The target is PrtN, a pyocin activator protein from Acinetobacter, or possibly one domain of it.

Target sequence: MRNTSDIQLMLLEKYKHSPVILLETVLKDFFPHLNLSSAKKKAACQMLPFPVFKAEKSQKSPYLVNIFDLAKYLAKQSNLGTKDWENMNR

Starting nanobody: QVQLQESGGGLVQAGGSLRLSCAASGSTSSINIMGWYRQAPGKEREFVATIGDSGIINYADSVKGRFTISRDNAKNTVYLQMNSLKPEDTAVYYCAVVTVIPGIIGGFEDYWGQGTQVTVSS

Predicted structure:
Amino acid sequence: MRNTSDIQLMLLEKYKHSPVILLETVLKDFFPHLNLSSAKKKAACQMLPFPVFKAEKSQKSPYLVNIFDLAKYLAKQSNLGTKDWENMNR
Amino acid sequence: QVQLQESGGGLVQAGGSLRLSCAASGSTSSINIMGWYRQAPGKEREFVATIGDSGIINYADSVKGRFTISRDNAKNTVYLQMNSLKPEDTAVYYCAVVTVIPGIIGGFEDYWGQGTQVTVSS
Repeated sequence: MRNTSDIQLMLLEKYKHSPVILLETVLKDFFPHLNLSSAKKKAACQMLPFPVFKAEKSQKSPYLVNIFDLAKYLAKQSNLGTKDWENMNR
Repeated sequence: QVQLQESGGGLVQAGGSLRLSCAASGSTSSINIMGWYRQAPGKEREFVATIGDSGIINYADSVKGRFTISRDNAKNTVYLQMNSLKPEDTAVYYCAVVTVIPGIIGGFEDYWGQGTQVTVSS
């Protein structure tokens, strides 16, 4: 199951149909080797491989991730992994 | 491995314009994000503008409406058009990219250019 729409549906089910989730939650579930402090620095510089945003202009406002954007990234990485496997097994 | 080469910096009067270019070479098919960053003397590096492979663009508030980022995918080159320049824009401007490692969700790395000096005189 490798398209963005299928992944988006799975993520919506996982996150109780919230279309936006905390970056902290994304890190816990999908990036266990990237600590929150490092991720916040990357988010402030727009150097994460998926878009992040804040609900308001406060320094204390947490970073948020749109489920669709996360699904696009996960689909892309899954498809690249499959392509690598196919190239090595030709 | 990605190599980055910036160009287009220089000295300009306040109110003037400059266009920065950054050409990427090497393993460019893995590039996810290209962007511009700047560091003034005695200050921390700050984000200026980014453009993603999906076309999503972000600007720092301090440059919105004055700077425009664009990308030529065929040349793997990112540009920063800087208009209405102010003395506060004086900095070394760095090109940077984020690459992804195929099939590894947490696999991404950043690569940086050597920087190009932009000096805005009053």

The site combines a loop-rich stretch from target Lys42 to Pro51, a helical face from Asp69 to Asp84, and a patch around Phe30. Numbering is sequential along each chain, with no antibody scheme. All structures and outcomes here are computed, and none has been tested experimentally. Each design modifies the parent, the best binder so far.

## Design 1: position 50

What does tyrosine in place of Thr50 do? This CDR2 threonine rests against target Gln46.

Prediction: The design is inferior by the score, with no reliable binding pose. The ring may be too large for this spot.

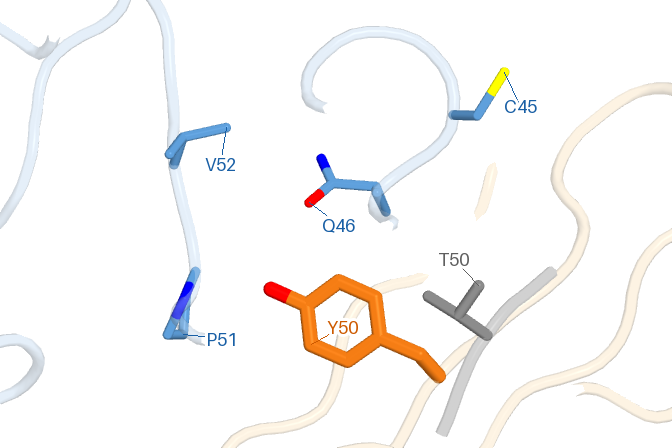
Tyrosine in place of Thr50 near target Cys45 and Gln46, with the old side chain gray, the new one orange and target residues blue. These views use one predicted model apiece and draw its polar contacts as dashes; the text counts only contacts that most of the models share.

## Design 2: positions 98 and 108

How does CDR3 fare with methionine in place of Val98 and tyrosine in place of Phe108? Val98 touches target Met47, while Phe108 nestles among target Phe31, Leu34, Lys42, Leu48 and Pro49.

Prediction: The pair is damaging and leaves the pose uncertain. A hydroxyl may suit that largely oily pocket poorly, but either substitution could be responsible.

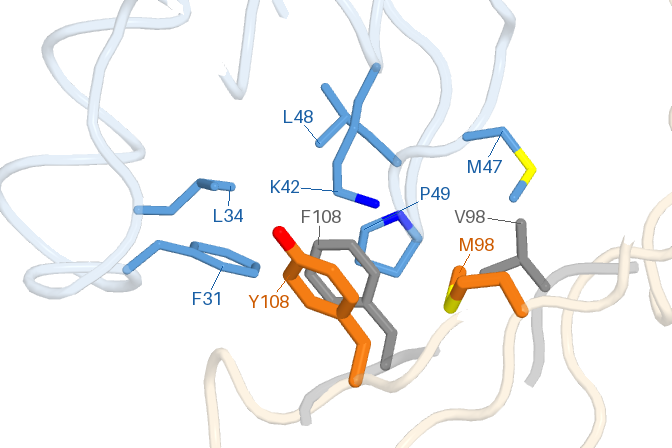
Methionine 98 and tyrosine 108 near target Phe31, Met47 and Pro49.

## Design 3: positions 106 and 107

What about isoleucine in place of Gly106 and arginine in place of Gly107? In CDR3, Gly106 grazes target Phe31 and Tyr73, and Gly107 grazes target Gln77.

Prediction: Binding is expected to weaken, and no dependable pose emerges. The loop may need glycine's small size or backbone freedom.

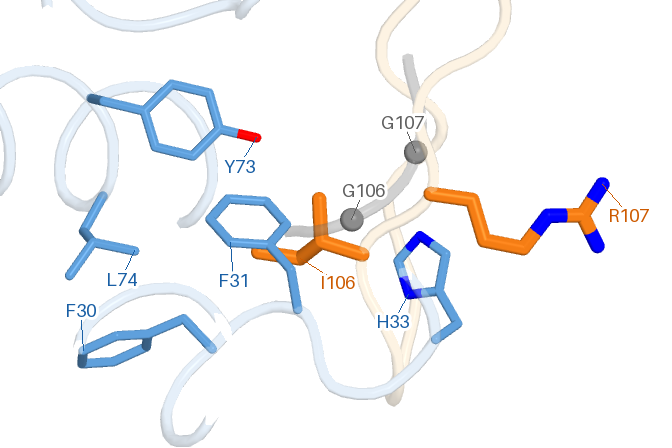
Isoleucine 106 and arginine 107 near target Phe31 and Tyr73.

## Design 4: position 33

What happens with phenylalanine in place of Ile33? This CDR1 residue only brushes target Gln46, Leu48 and Pro49.

Prediction: It is inferior to the parent and lacks a convincing pose. A rigid, nonpolar ring may fit badly against this target loop.

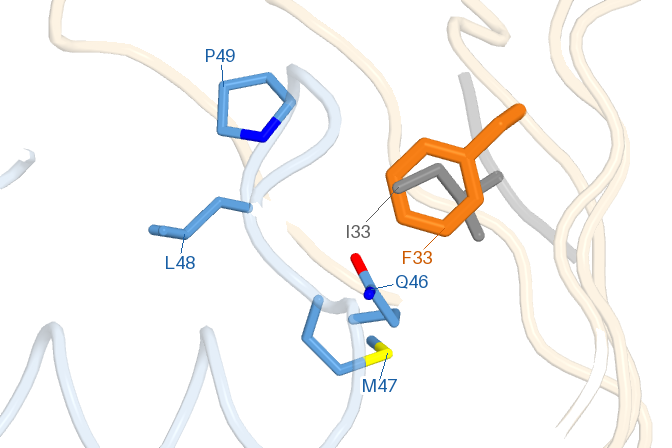
Phenylalanine 33 near target Gln46, Leu48 and Pro49.

## Design 5: position 105

How does tyrosine in place of Ile105 compare? This CDR3 isoleucine lies against target Phe30 and Leu74, and its backbone hydrogen-bonds to target Tyr73.

Prediction: The substitution is tolerated, scoring about level. Tyrosine keeps those contacts and reaches target Gln77, to no evident benefit.

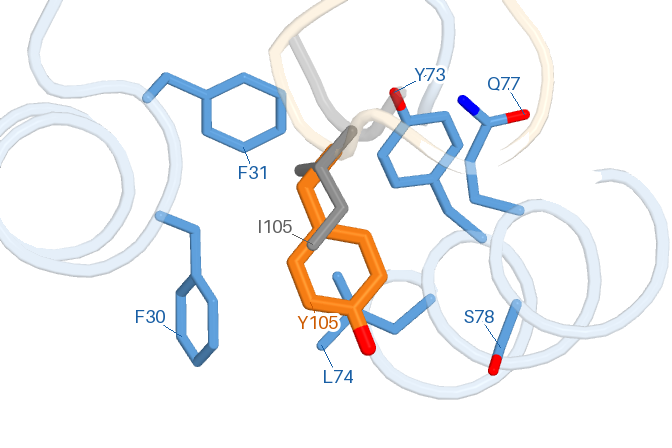
Tyrosine 105 near target Phe30, Leu74 and Gln77.

## Design 6: position 32

What follows from aspartate in place of Asn32, a CDR1 residue touching target Pro49?

Prediction: The score is essentially unchanged. Aspartate retains the contact and adds a salt bridge to target Lys76. The cost of shedding water from the charges may offset their attraction.

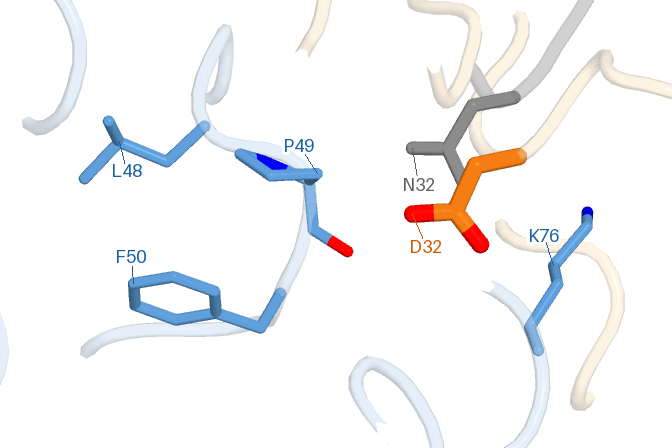
Aspartate 32 near target Pro49 and Lys76.

## Design 7: positions 50 and 58

What if CDR2 carries histidine in place of both Thr50 and Asn58? Each original residue leans on target Gln46.

Prediction: The design is predicted to bind more weakly, with no trustworthy pose. Crowding by a ring at 50 would echo design 1, though position 58 may contribute.

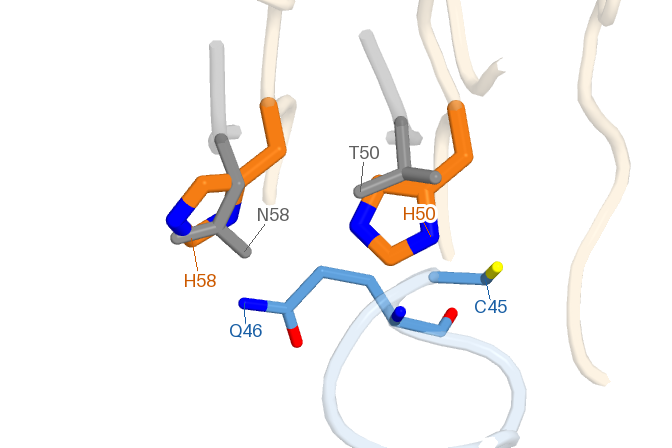
Histidines 50 and 58 near target Cys45 and Gln46.

## Design 8: position 56

Does valine in place of Ile56 matter? This CDR2 residue makes only glancing contact with target Pro51.

Prediction: It is tolerated, with little change either way. Valine has no lasting target contact, suggesting that the original one adds little.

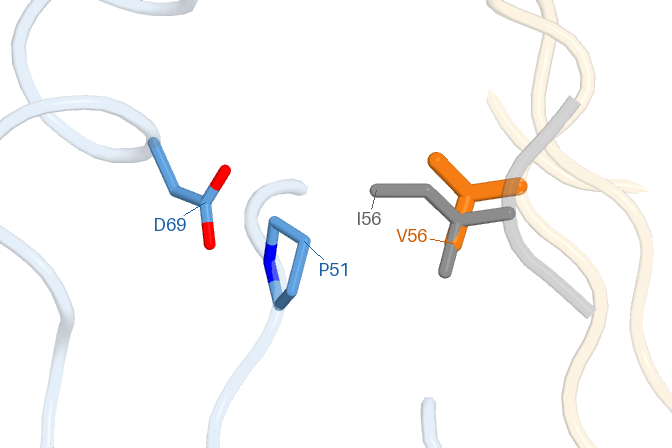
Valine 56 with target Pro51 and Asp69.

## Design 9: position 105

And valine in place of Ile105, which still meets target Phe30, Leu74 and, through its backbone, Tyr73?

Prediction: This design is on a par with the parent. Valine preserves all those contacts, so side-chain size seems to matter little here.

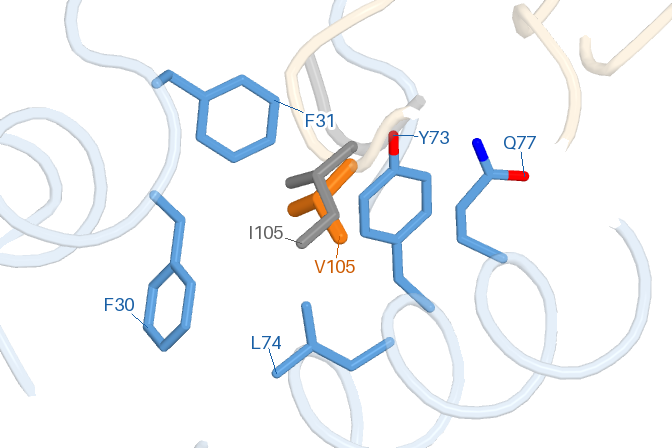
Valine 105 near target Phe30, Tyr73 and Leu74.

## Design 10: positions 33 and 110

What comes of arginine in place of Ile33 and glutamate in place of Asp110? Ile33 skims target Gln46, Leu48 and Pro49. Asp110, in CDR3, forms a salt bridge with target Lys42 and touches Met47.

Prediction: The pair is advantageous and becomes the parent. Glutamate keeps aspartate's contacts, while arginine lies along target Gln46 and hydrogen-bonds to the Leu48 backbone. Binder Asn32 gains a hydrogen bond to the target Pro49 backbone, and binder Val98 now touches that proline. Arginine plausibly supplies the flexible hydrogen-bond donor that phenylalanine could not, but its effect is not isolated.

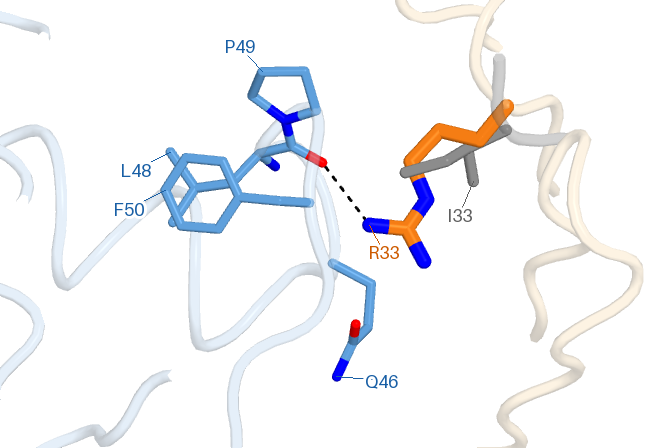
Arginine 33 near target Gln46, Leu48 and Pro49.

## Design 11: position 101

What changes with leucine in place of Ile101? This CDR3 residue hydrogen-bonds through its backbone to target Gln77.

Prediction: The design is superior by the score and is carried forward. That bond persists, and the backbones of binder Ser29 and Ile31 gain bonds to target Lys76. Binder Arg33 meets target Pro49, while binder Ile105 leaves target Phe30 and Leu74. Leucine adds no contact itself, so it may act by resettling the loops.

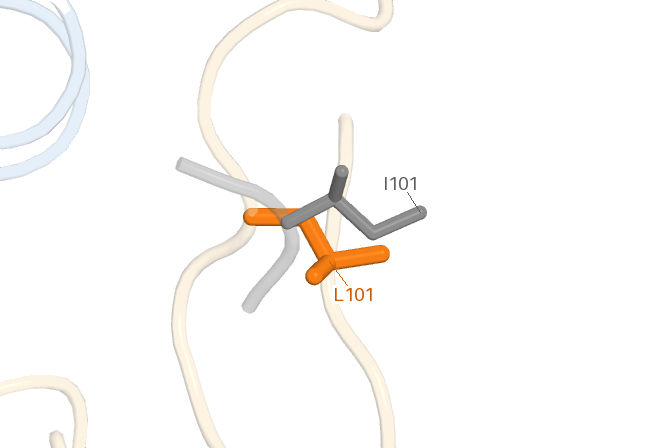
Leucine 101, with no target residue close enough to be drawn.

## Design 12: positions 107 and 108

What is the effect of threonine in place of Gly107 and valine in place of Phe108? The glycine backbone now bonds to target Tyr73, and Phe108 fills the pocket around target Phe31 and Leu34.

Prediction: The pair is severely damaging, and no credible pose remains. Valine may underfill the pocket, threonine may strain the loop, or both.

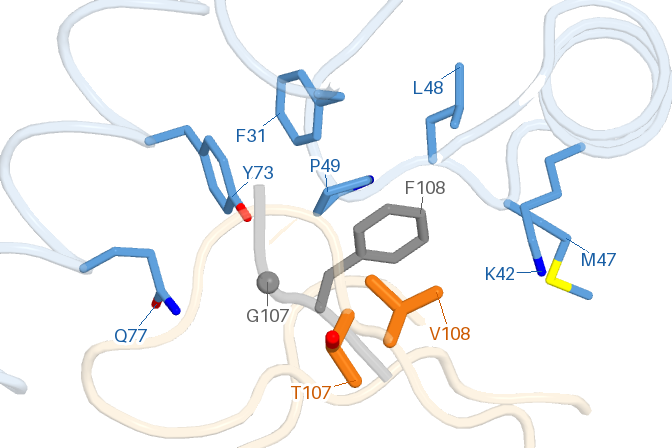
Threonine 107 and valine 108 near target Phe31, Pro49 and Tyr73.

## Design 13: position 105

How does proline in place of Ile105 fare? In this parent, the isoleucine sits against target Pro32.

Prediction: The design is predicted to bind more tightly and becomes the parent. Proline makes the same contact, so packing does not explain the gain. It may stiffen CDR3 in a useful shape.

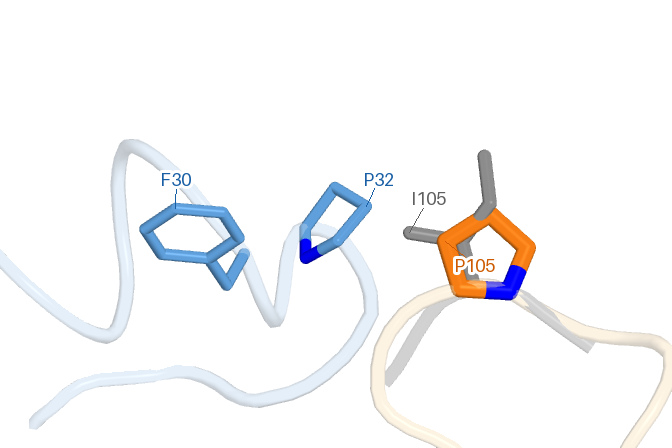
Proline 105 near target Phe30 and Pro32.

## Design 14: positions 29 and 52

What about aspartate in place of Ser29 and leucine in place of Gly52? The backbone of Ser29, in CDR1, bonds to target Lys76. Gly52, in CDR2, has no persistent target contact.

Prediction: Together they are advantageous, and both are kept. Aspartate trades the backbone bond for a salt bridge with target Lys83, and leucine covers target Pro51. Binder Ile56 loses contact with Pro51, and binder Arg33 with target Pro49. Charge pairing, nonpolar packing or both could explain the gain.

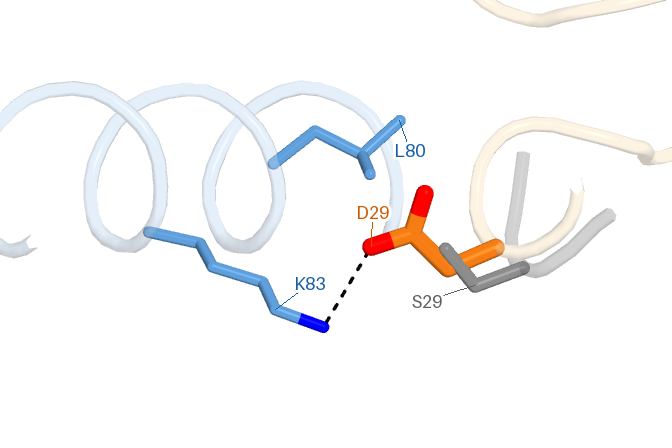
Aspartate 29 near target Leu80 and Lys83.

## Design 15: position 30

What does phenylalanine in place of Ser30 bring? This CDR1 serine lightly touches target Lys76 and Leu80.

Prediction: The design is far inferior by the score. The ring settles on target Leu80, and binder Pro102 reaches target Asp84. However, binder Arg33 loses a hydrogen bond to the target Phe50 backbone, while binder Val100 and Pro105 part from target Lys76 and Pro32, respectively. The added bulk seems to displace more valuable contacts.

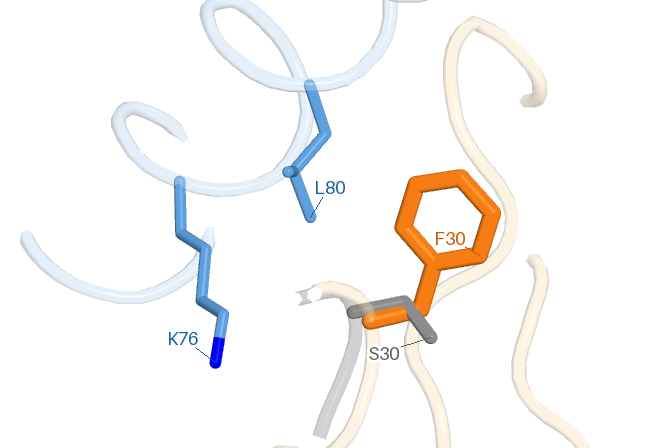
Binder phenylalanine 30 near target Lys76 and Leu80.

## Design 16: positions 32 and 107

What results from arginine in place of both Asn32 and Gly107? Asn32 touches target Pro49 and bonds to its backbone, while the Gly107 backbone bonds to target Tyr73.

Prediction: Binding is predicted to be much weaker. Arg32 keeps those contacts and meets target Lys76, bringing like charges together. Arg107 loses the Tyr73 bond. Binder Val100 and Phe108 gain target Pro49 and Leu48, respectively, but Val100 loses target Leu80 and binder Arg33 its bond to target Phe50. Repulsion or loop distortion could be responsible.

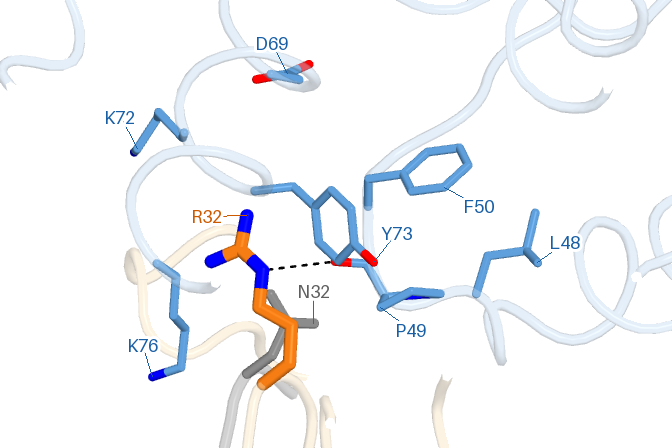
Arginine 32 near target Pro49 and Lys76.

## Design 17: positions 31 and 98

How do valine in place of Ile31 and arginine in place of Val98 fare? The Ile31 backbone bonds to target Lys76, and Val98 lies against target Met47 and Pro49.

Prediction: The pair is highly damaging, leaving no reliable pose. A long, charged side chain at 98 probably suits those nonpolar neighbors poorly, though valine 31 cannot be excluded.

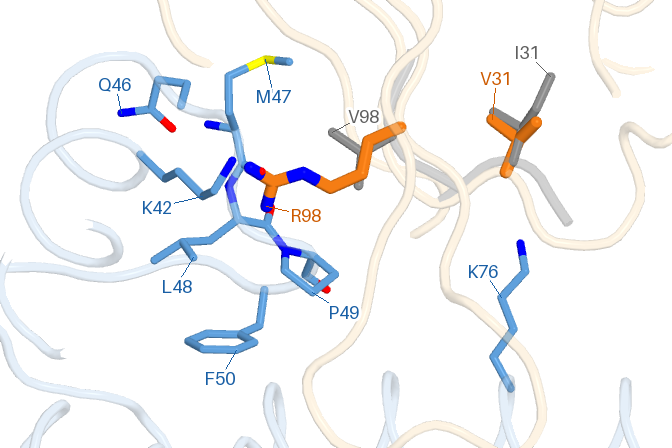
Valine 31 and arginine 98 laid onto the parent's pose, near target Met47, Pro49 and Lys76.

## The best design

Design 14 is the best overall, far superior to the start by the score, with a confidently predicted interface. It carries the substitutions Asp29, Arg33, Leu52, Leu101, Pro105 and Glu110.

Final sequence: QVQLQESGGGLVQAGGSLRLSCAASGSTDSINRMGWYRQAPGKEREFVATILDSGIINYADSVKGRFTISRDNAKNTVYLQMNSLKPEDTAVYYCAVVTVLPGIPGGFEEYWGQGTQVTVSS

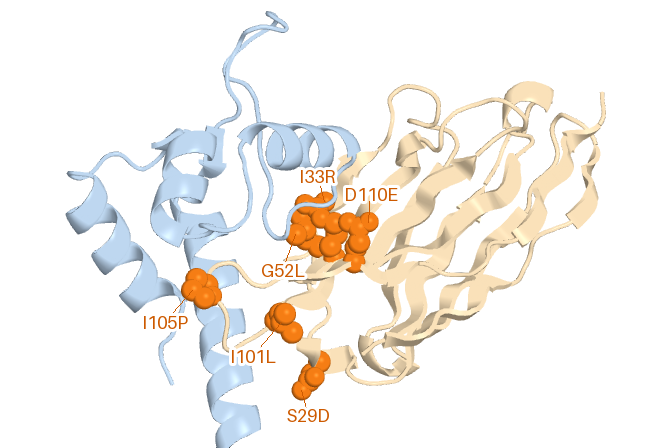
The final complex, with the target pale blue, the binder pale orange and side chains that differ from the start as orange spheres.

## What this target wants

Along the target loop from Gln46 to Pro51, the predictions favor hydrogen bonds to the backbone, supplied by binder Asn32, Arg33 and Tyr37. Nonpolar binder residues flank them: Val98 and Trp112 on target Met47, Leu52 on target Pro51, and Phe108 in the pocket by target Phe31.

On the helical face, binder Val100 and Pro102 provide packing, while the CDR3 backbone bonds to target Tyr73 and Gln77. Leucine at 101 and proline at 105 are favored, perhaps for loop shape. Acidic binder residues 29, 53 and 110 pair with target Lys83, Lys76 and Lys42, respectively, although an extra salt bridge need not help.

The predictions disfavor aromatic rings at binder positions 30, 33 and 50. They also argue for keeping Val98, Gly106, Gly107 and Phe108 and avoiding arginine at 32, though that evidence comes only from paired substitutions.